Nanobody mutations at the interface with a Bifidobacteriaceae tail assembly chaperone

The target is a tail assembly chaperone from Bifidobacteriaceae, or possibly one domain of it. The site is mostly helical, mixing nonpolar residues with charged ones. All structures and binding effects described here are computed, and none is measured.

Target sequence: MSTPKQPQDHKPKKGPRTVTVQDVTVTVDPDVFDDLDVLEMLYRIQSADEDGGDDSDALAIVPFLMRILGPSYKPAKDALRDPDTGRIPLEKVGAFLGDLMGKLAPNS

Starting nanobody: DVQLVESGGGLVQAGGSLGLSCAASGTKPGFYRVGWYRQAPGKQREMVATSFSDGSTDYADSAKGRFTISRDNAKNTVYLQMNSLKPEDTAVYYCNYRDGSGLFRTENYWGQGTQVTVSS

Folding the sequences together gives this model.
Amino acid sequence: MSTPKQPQDHKPKKGPRTVTVQDVTVTVDPDVFDDLDVLEMLYRIQSADEDGGDDSDALAIVPFLMRILGPSYKPAKDALRDPDTGRIPLEKVGAFLGDLMGKLAPNS
Amino acid sequence: DVQLVESGGGLVQAGGSLGLSCAASGTKPGFYRVGWYRQAPGKQREMVATSFSDGSTDYADSAKGRFTISRDNAKNTVYLQMNSLKPEDTAVYYCNYRDGSGLFRTENYWGQGTQVTVSS
């Protein structure tokens, strides 16, 4: 006798979601995550910090952000740019991505 | 190493209020996300409230309007004010600190939990 599925009060959101992260409003289509290439990029990003990880896998953050942010990618980059140096510090990119994923997938 | 100390849990009647706190001690990197999670018996741990690095907050639907997360960065402490408590809020509440120092070094710290029991 199988256990009945429990109903969920909190339905996952479907379709594009608009969130504001660090004063940048981005729209992310959750269908971008139904893509083996995107999942592979995410796997490489997450595994770069693991024991035996390959630092070159961290570079997957670039195509990952381009893919998931789409039209929002350029404004997000501009918002993260240091106005004094013109650079986009990777520490700020990390904080941005962490907050973004926390808003898109709070239970993960 | 970072240690998290939760306090404020206990037994309260339905309709009552509790305030939880969670202090972080030890060497502490800048945290980009802090929050409260809960786990009721036989259920998966779920987010209750999150405070993000930009000051924005997010709440589970079950907590909206009743719970308020706040934090004091000078004390490295996060708070959860819980009002209008219901028996279904009964759970172990955990604080969670996430280190936002880099994409490759996301550290995820959990407290040991504090029991909240809401009697009808």

Numbering is sequential along each chain, not by an antibody scheme. Initially, the binder's CDR2 lies against target Gln22, Asp99 and Lys103, while CDR3 reaches target Asp49 and Ile61. Each design mutates the template, the best binder so far, and is compared with it.

1. Gly100Gln replaces a CDR3 residue that grazes target Glu91 and Ala95. The mutation is predicted to do essentially nothing to binding, and the template stays. The glutamine only brushes target Ala95, apparently adding little, while binder Leu103 trades target Ile61 and Gly94 for Leu90.

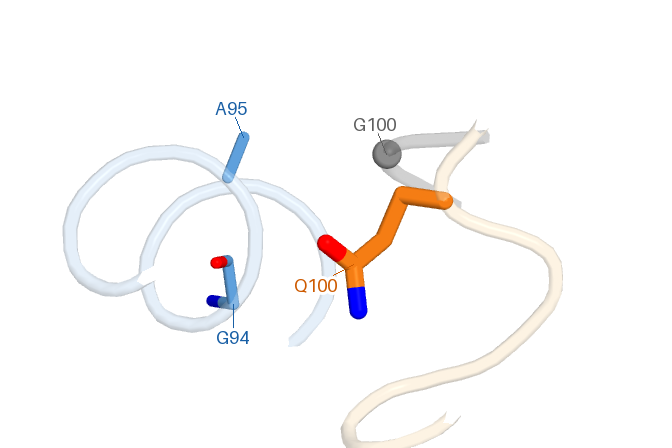
Gly100Gln near target Gly94 and Ala95, with the old side chain gray, the new one orange and target residues blue. Each close-up shows one of several predicted models, with close polar atoms joined by dashes; some don't hold up in repeat predictions, and the text doesn't count them.

2. Phe31Tyr+Asp58Gln+Phe104Leu changes two residues without steady contacts, plus Phe104, which touches target Asp49 and Ala58. The takeaway is that predicted binding holds about steady, so the template is unchanged. Leu104 packs against target Ile45 and Leu97 but lacks the old backbone hydrogen bond to Asp49, possibly an even trade.

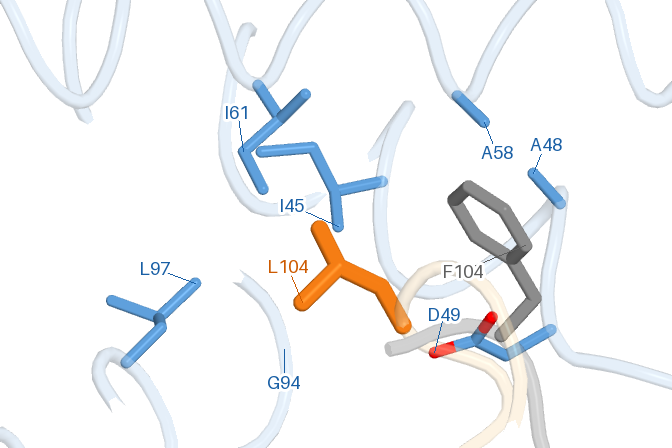
Phe104Leu with target Ile45, Asp49, Ala58 and Leu97.

3. Phe31Tyr+Asp58Gln+Gly100Leu+Leu103Val repeats two of those mutations and alters Gly100, which scarcely meets the target, and Leu103, which contacts target Ile61 and Gly94. This binder is expected to bind more tightly and becomes the template. The pose shifts: Tyr31 meets target Glu91 and Ala95, Gln58 meets target Pro106, and Val103 meets target Ile61 and Leu90. Leu100 covers target Ala95 and Gly98, with a backbone hydrogen bond to Ala95. Broader packing may explain the gain, though no mutation is isolated.

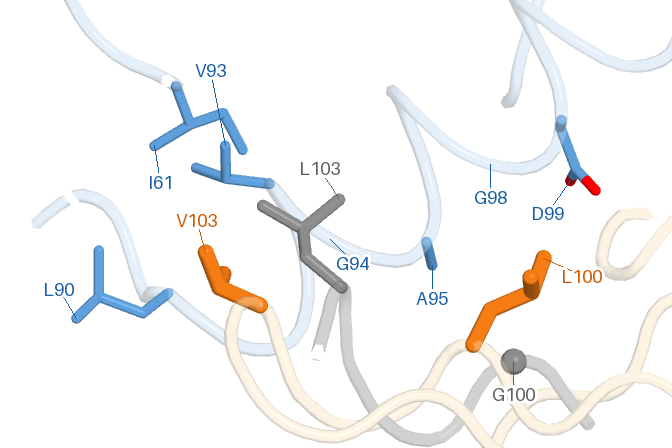
Leu103Val and Gly100Leu with target Ile61, Leu90, Ala95 and Gly98.

4. Val103Leu reverts the residue resting on target Ile61 and Leu90. Modelled binding strength is higher, and the reversion is carried forward. Leu103 contacts target Ile61 and Val93, and binder Phe104 gains target Ile45. Although two hydrogen bonds are lost elsewhere, the longer side chain probably fits this nonpolar patch better.

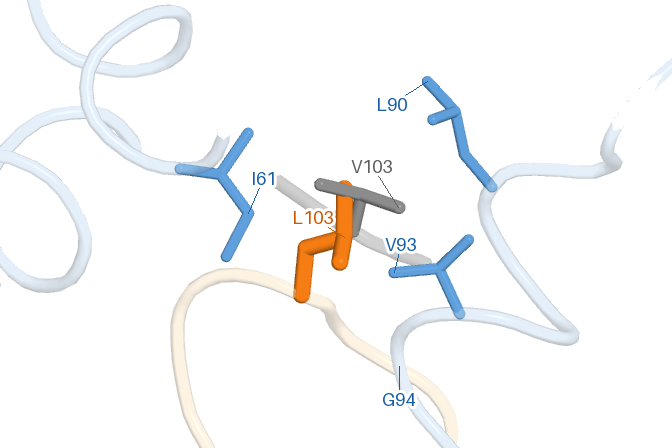
Val103Leu with target Ile61, Leu90 and Val93.

5. Ser53Phe+Asp54Asn+Leu103Thr+Arg105Thr replaces residues that hydrogen-bond to target Asp99 and Gln22 (Ser53, Asp54) or pack against target Ile61, Val93 and Asp49 (Leu103, Arg105). Predicted binding drops sharply, and the template is retained. No reliable pose emerges, perhaps because CDR2 and CDR3 are disturbed together.

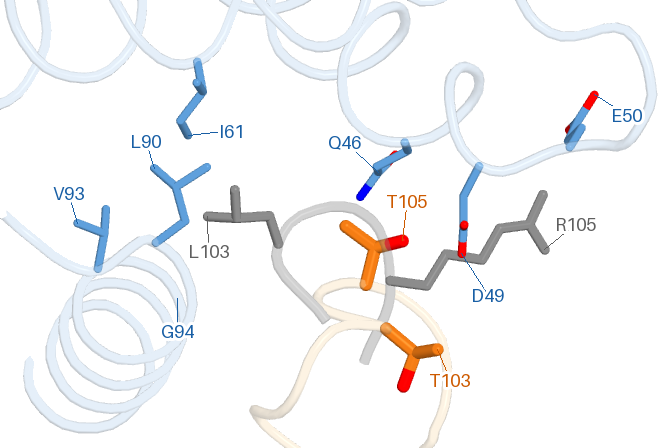
Leu103Thr and Arg105Thr laid onto the template's pose, near target Asp49, Ile61 and Val93.

6. Ser101Gly removes a side chain that only skims target Glu91. With it in place, the binder is predicted to bind worse, and the mutation is dropped. Gly101 makes only glancing contacts. Some neighbors gain partners, but binder Ser56 loses its hydrogen bond to target Lys103, and Leu103 leaves target Ile61. Glycine may loosen the loop.

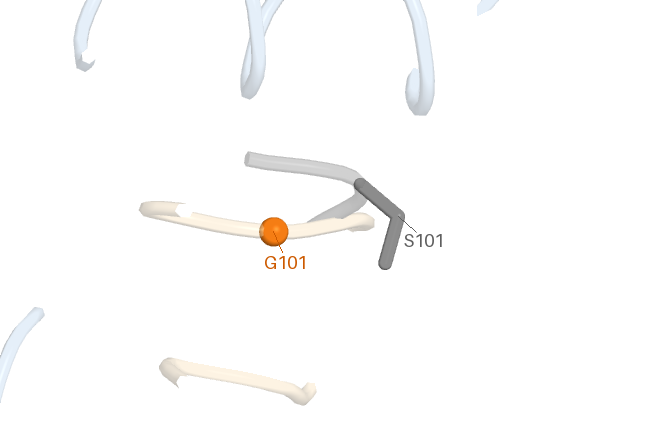
Ser101Gly, with the template laid onto the new pose and no target residue close enough to draw.

7. Tyr31Phe+Gln58Asn+Leu100Tyr+Thr106Ser alters Tyr31 and Leu100, which together cover target Glu91, Ala95 and Gly98, and two residues with little or no contact. The prediction is greatly reduced binding, leaving the template in place. There is no dependable pose to interpret, although tyrosine at 100 could crowd the target helix.

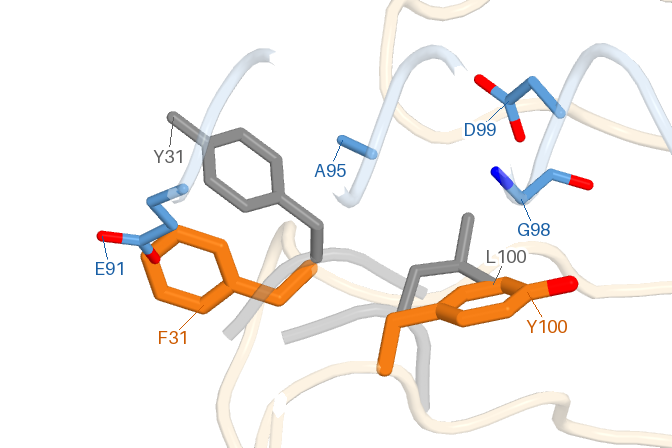
Leu100Tyr and Tyr31Phe laid onto the template's pose, near target Glu91, Ala95 and Gly98.

8. Leu100Gly strips the side chain lying over target Ala95 and Gly98. Here computed binding deteriorates severely, so Leu100 stays. The model settles on no trustworthy pose. Since the starting binder tolerates glycine here, the shifted interface seems to have come to depend on a side chain at this position.

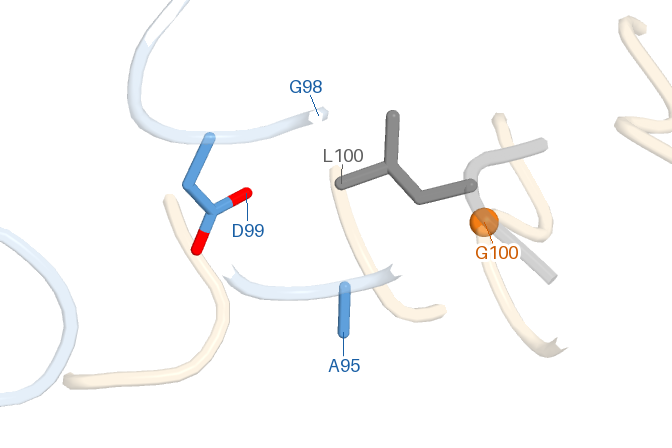
Leu100Gly with target Ala95, Gly98 and Asp99.

9. Ser53Tyr+Gln58Glu+Leu103Asn changes Ser53, hydrogen-bonded to target Asp99, the peripheral Gln58, and Leu103, seated on target Ile61 and Val93. The variant is expected to bind less tightly and is not kept. Tyr53 packs along target Ala95, Gly98 and Asp99 but retains only the backbone hydrogen bond. Asn103 merely grazes target Ile45, and its polar amide plausibly suits the nonpolar patch poorly.

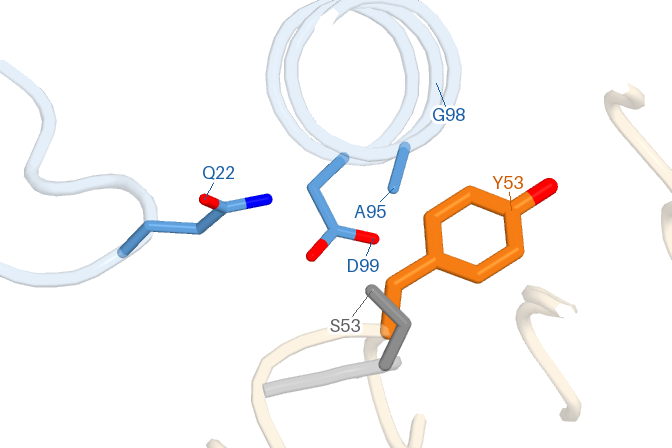
Ser53Tyr with target Gln22, Ala95, Gly98 and Asp99.

10. Ser53Thr modifies the residue whose side chain and backbone both hydrogen-bond to target Asp99. Predicted binding strength is higher, making this the template. Thr53 keeps both bonds and adds packing on target Ala95 and Asp99. Gaining a methyl group while keeping the hydroxyl apparently outweighs a few contacts lost elsewhere.

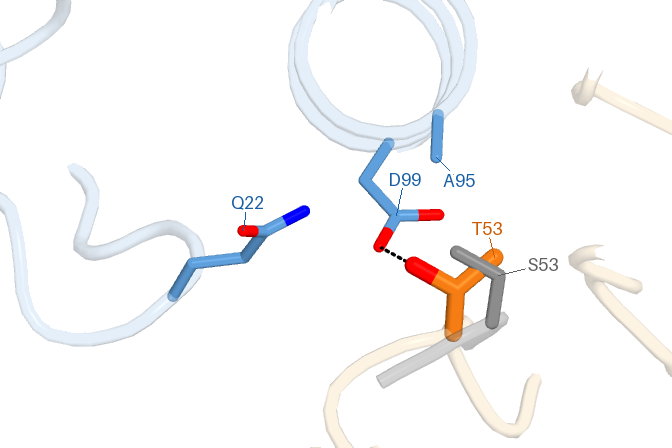
Ser53Thr with target Gln22, Ala95 and Asp99.

11. Leu100Gln+Phe104Leu+Arg105Lys replaces CDR3 residues that touch target Ala95 and Gly98 (Leu100), Ile45, Asp49 and Ala58 (Phe104), and Asp49 (Arg105). Modelled binding rises, and all three are carried forward. Gln100 preserves leucine's contacts and adds a hydrogen bond to target Asp99. Leu104 nestles against target Ile45, Phe64 and Leu97, while Lys105 bonds to the backbone of target Gln46 and forms a salt bridge with Asp49. Any of these may contribute. Gln100 and Leu104 appeared earlier without benefit, suggesting that context matters.

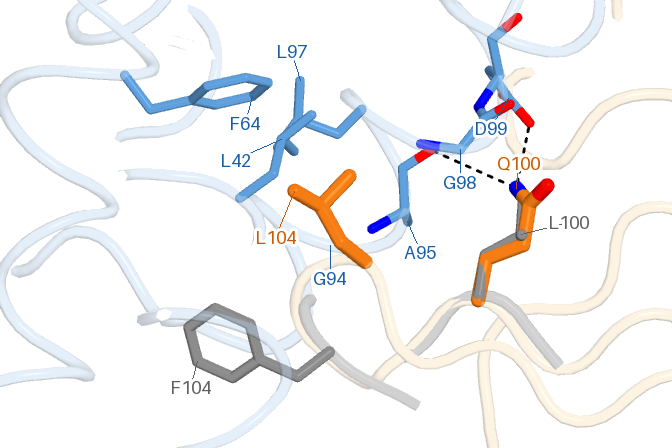
Phe104Leu and Leu100Gln, with the old binder laid onto the new pose, near target Phe64, Leu97 and Asp99.

12. Arg33Ile+Ser56Tyr+Ser101Val+Gly102Pro alters Ser56, hydrogen-bonded to target Lys103, and three residues that lightly touch the target helix around Gly94 and Gly98. With these in place, the binder is predicted to bind far worse, and the template stands. No convincing pose is found. Losing the serine bond or constraining CDR3 with proline could be responsible.

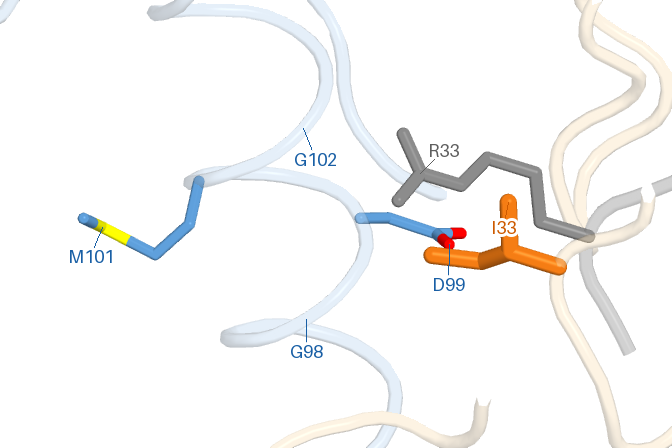
Arg33Ile with target Gly98, Asp99, Met101 and Gly102.

13. Arg33Ile+Arg98Ala+Asp99Glu changes Arg33, loosely beside target Gly98, Arg98, bonded to the backbone of target Ser108, and the binder's Asp99, which has no steady contact. The prediction is enhanced binding, and this design becomes the template. Ile33 packs on target Gly98, while Ala98 and Glu99 make no lasting contact. Binder Leu103 gains target Ile45 and a backbone hydrogen bond to Asp49, as framework contacts with target Pro106 and Asn107 disappear. Better seating of CDR3 may account for the gain.

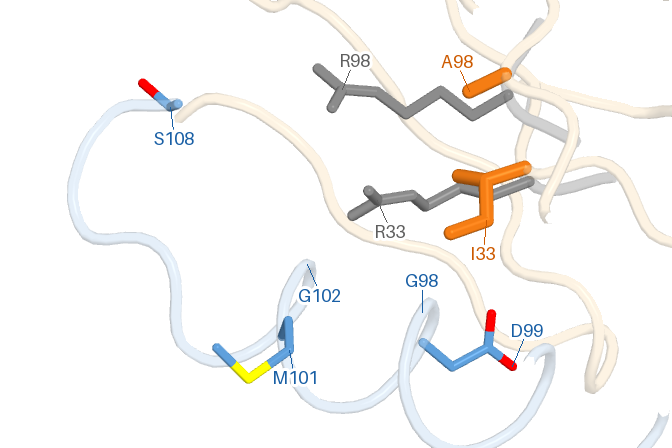
Arg33Ile and Arg98Ala with target Gly98, Gly102 and Ser108.

14. Gly30Pro+Asp54Gly+Leu103Ile changes Gly30, which brushes target Glu91, Asp54, which bonds to target Gln22, Asp99 and Lys103, and Leu103, which packs among target Ile45, Ile61, Leu90 and Val93. Computed binding deteriorates greatly, so the template remains. The pose is unresolved. Glycine cannot form the salt bridge to target Lys103, and isoleucine's earlier branching may fit poorly.

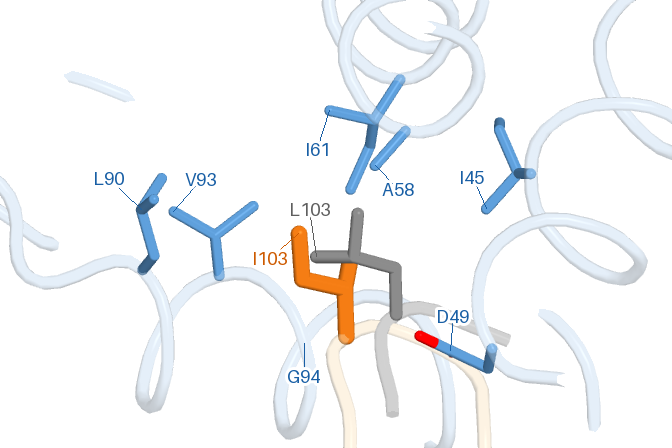
Leu103Ile with target Ile45, Ile61, Leu90 and Val93.

15. Gly30Val+Asp54Tyr+Gln58His+Leu103Ile revisits those three positions and adds Gln58, which skims target Gly102 and Lys103. This binder is expected to bind much less tightly and is set aside, with no credible pose. Designs 14 and 15 both replace Gly30, Asp54 and Leu103, so their effects cannot be separated.

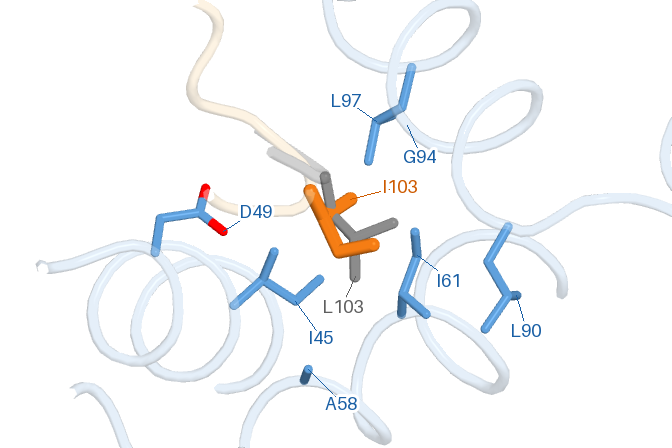
Leu103Ile with target Ile45, Asp49, Ile61 and Leu97.

16. Phe52Asn+Gln58Trp+Leu103Val+Leu104Met replaces Phe52, which lies across target Asp99, Gly102 and Lys103, the marginal Gln58, and both leucines on the target's nonpolar patch. Predicted binding strength is far lower, and the template is kept. No pose is well supported. Losing the aromatic ring may compound the disadvantage of valine seen in design 4.

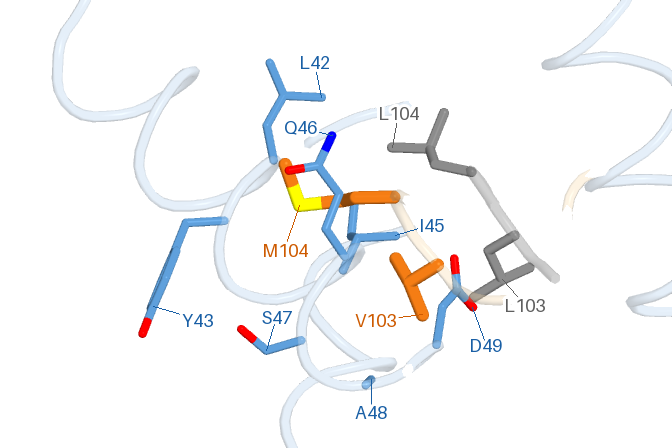
Leu103Val and Leu104Met laid onto the template's pose, near target Leu42, Ile45 and Asp49.

Design 13 is the best overall, with a confidently modelled interface and far better predicted binding than the starting nanobody. It carries Phe31Tyr+Arg33Ile+Ser53Thr+Asp58Gln+Arg98Ala+Asp99Glu+Gly100Gln+Phe104Leu+Arg105Lys.

Final sequence: DVQLVESGGGLVQAGGSLGLSCAASGTKPGYYIVGWYRQAPGKQREMVATSFTDGSTQYADSAKGRFTISRDNAKNTVYLQMNSLKPEDTAVYYCNYAEQSGLLKTENYWGQGTQVTVSS

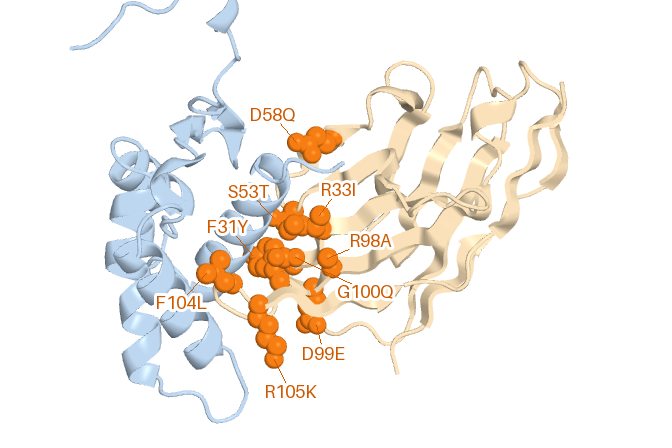
The final complex, with the target pale blue, the binder pale orange and side chains that differ from the start as orange spheres.

The predictions favor leucines at binder positions 103 and 104 against target Ile45, Ile61, Leu90, Val93 and Leu97, with the backbones of binder residues 103 to 105 bonding to target Asp49. They favor covering the target helix from Glu91 to Lys103 with aromatic Tyr31 and Phe52, aliphatic Ile33, and glutamine or leucine at 100. In CDR2, they favor a small hydroxyl side chain at 53, preferably threonine, for target Asp99, with acidic Asp54 and polar Ser56 facing target Lys103.

Single mutations support leucine over valine at 103 and threonine over serine at 53, and argue against glycine at 100 or 101 once the pose has shifted. Aromatic rings at 53, polar residues at 103 and replacements for Phe52, Asp54 or Ser56 also look best avoided, though that evidence comes only from combined mutations.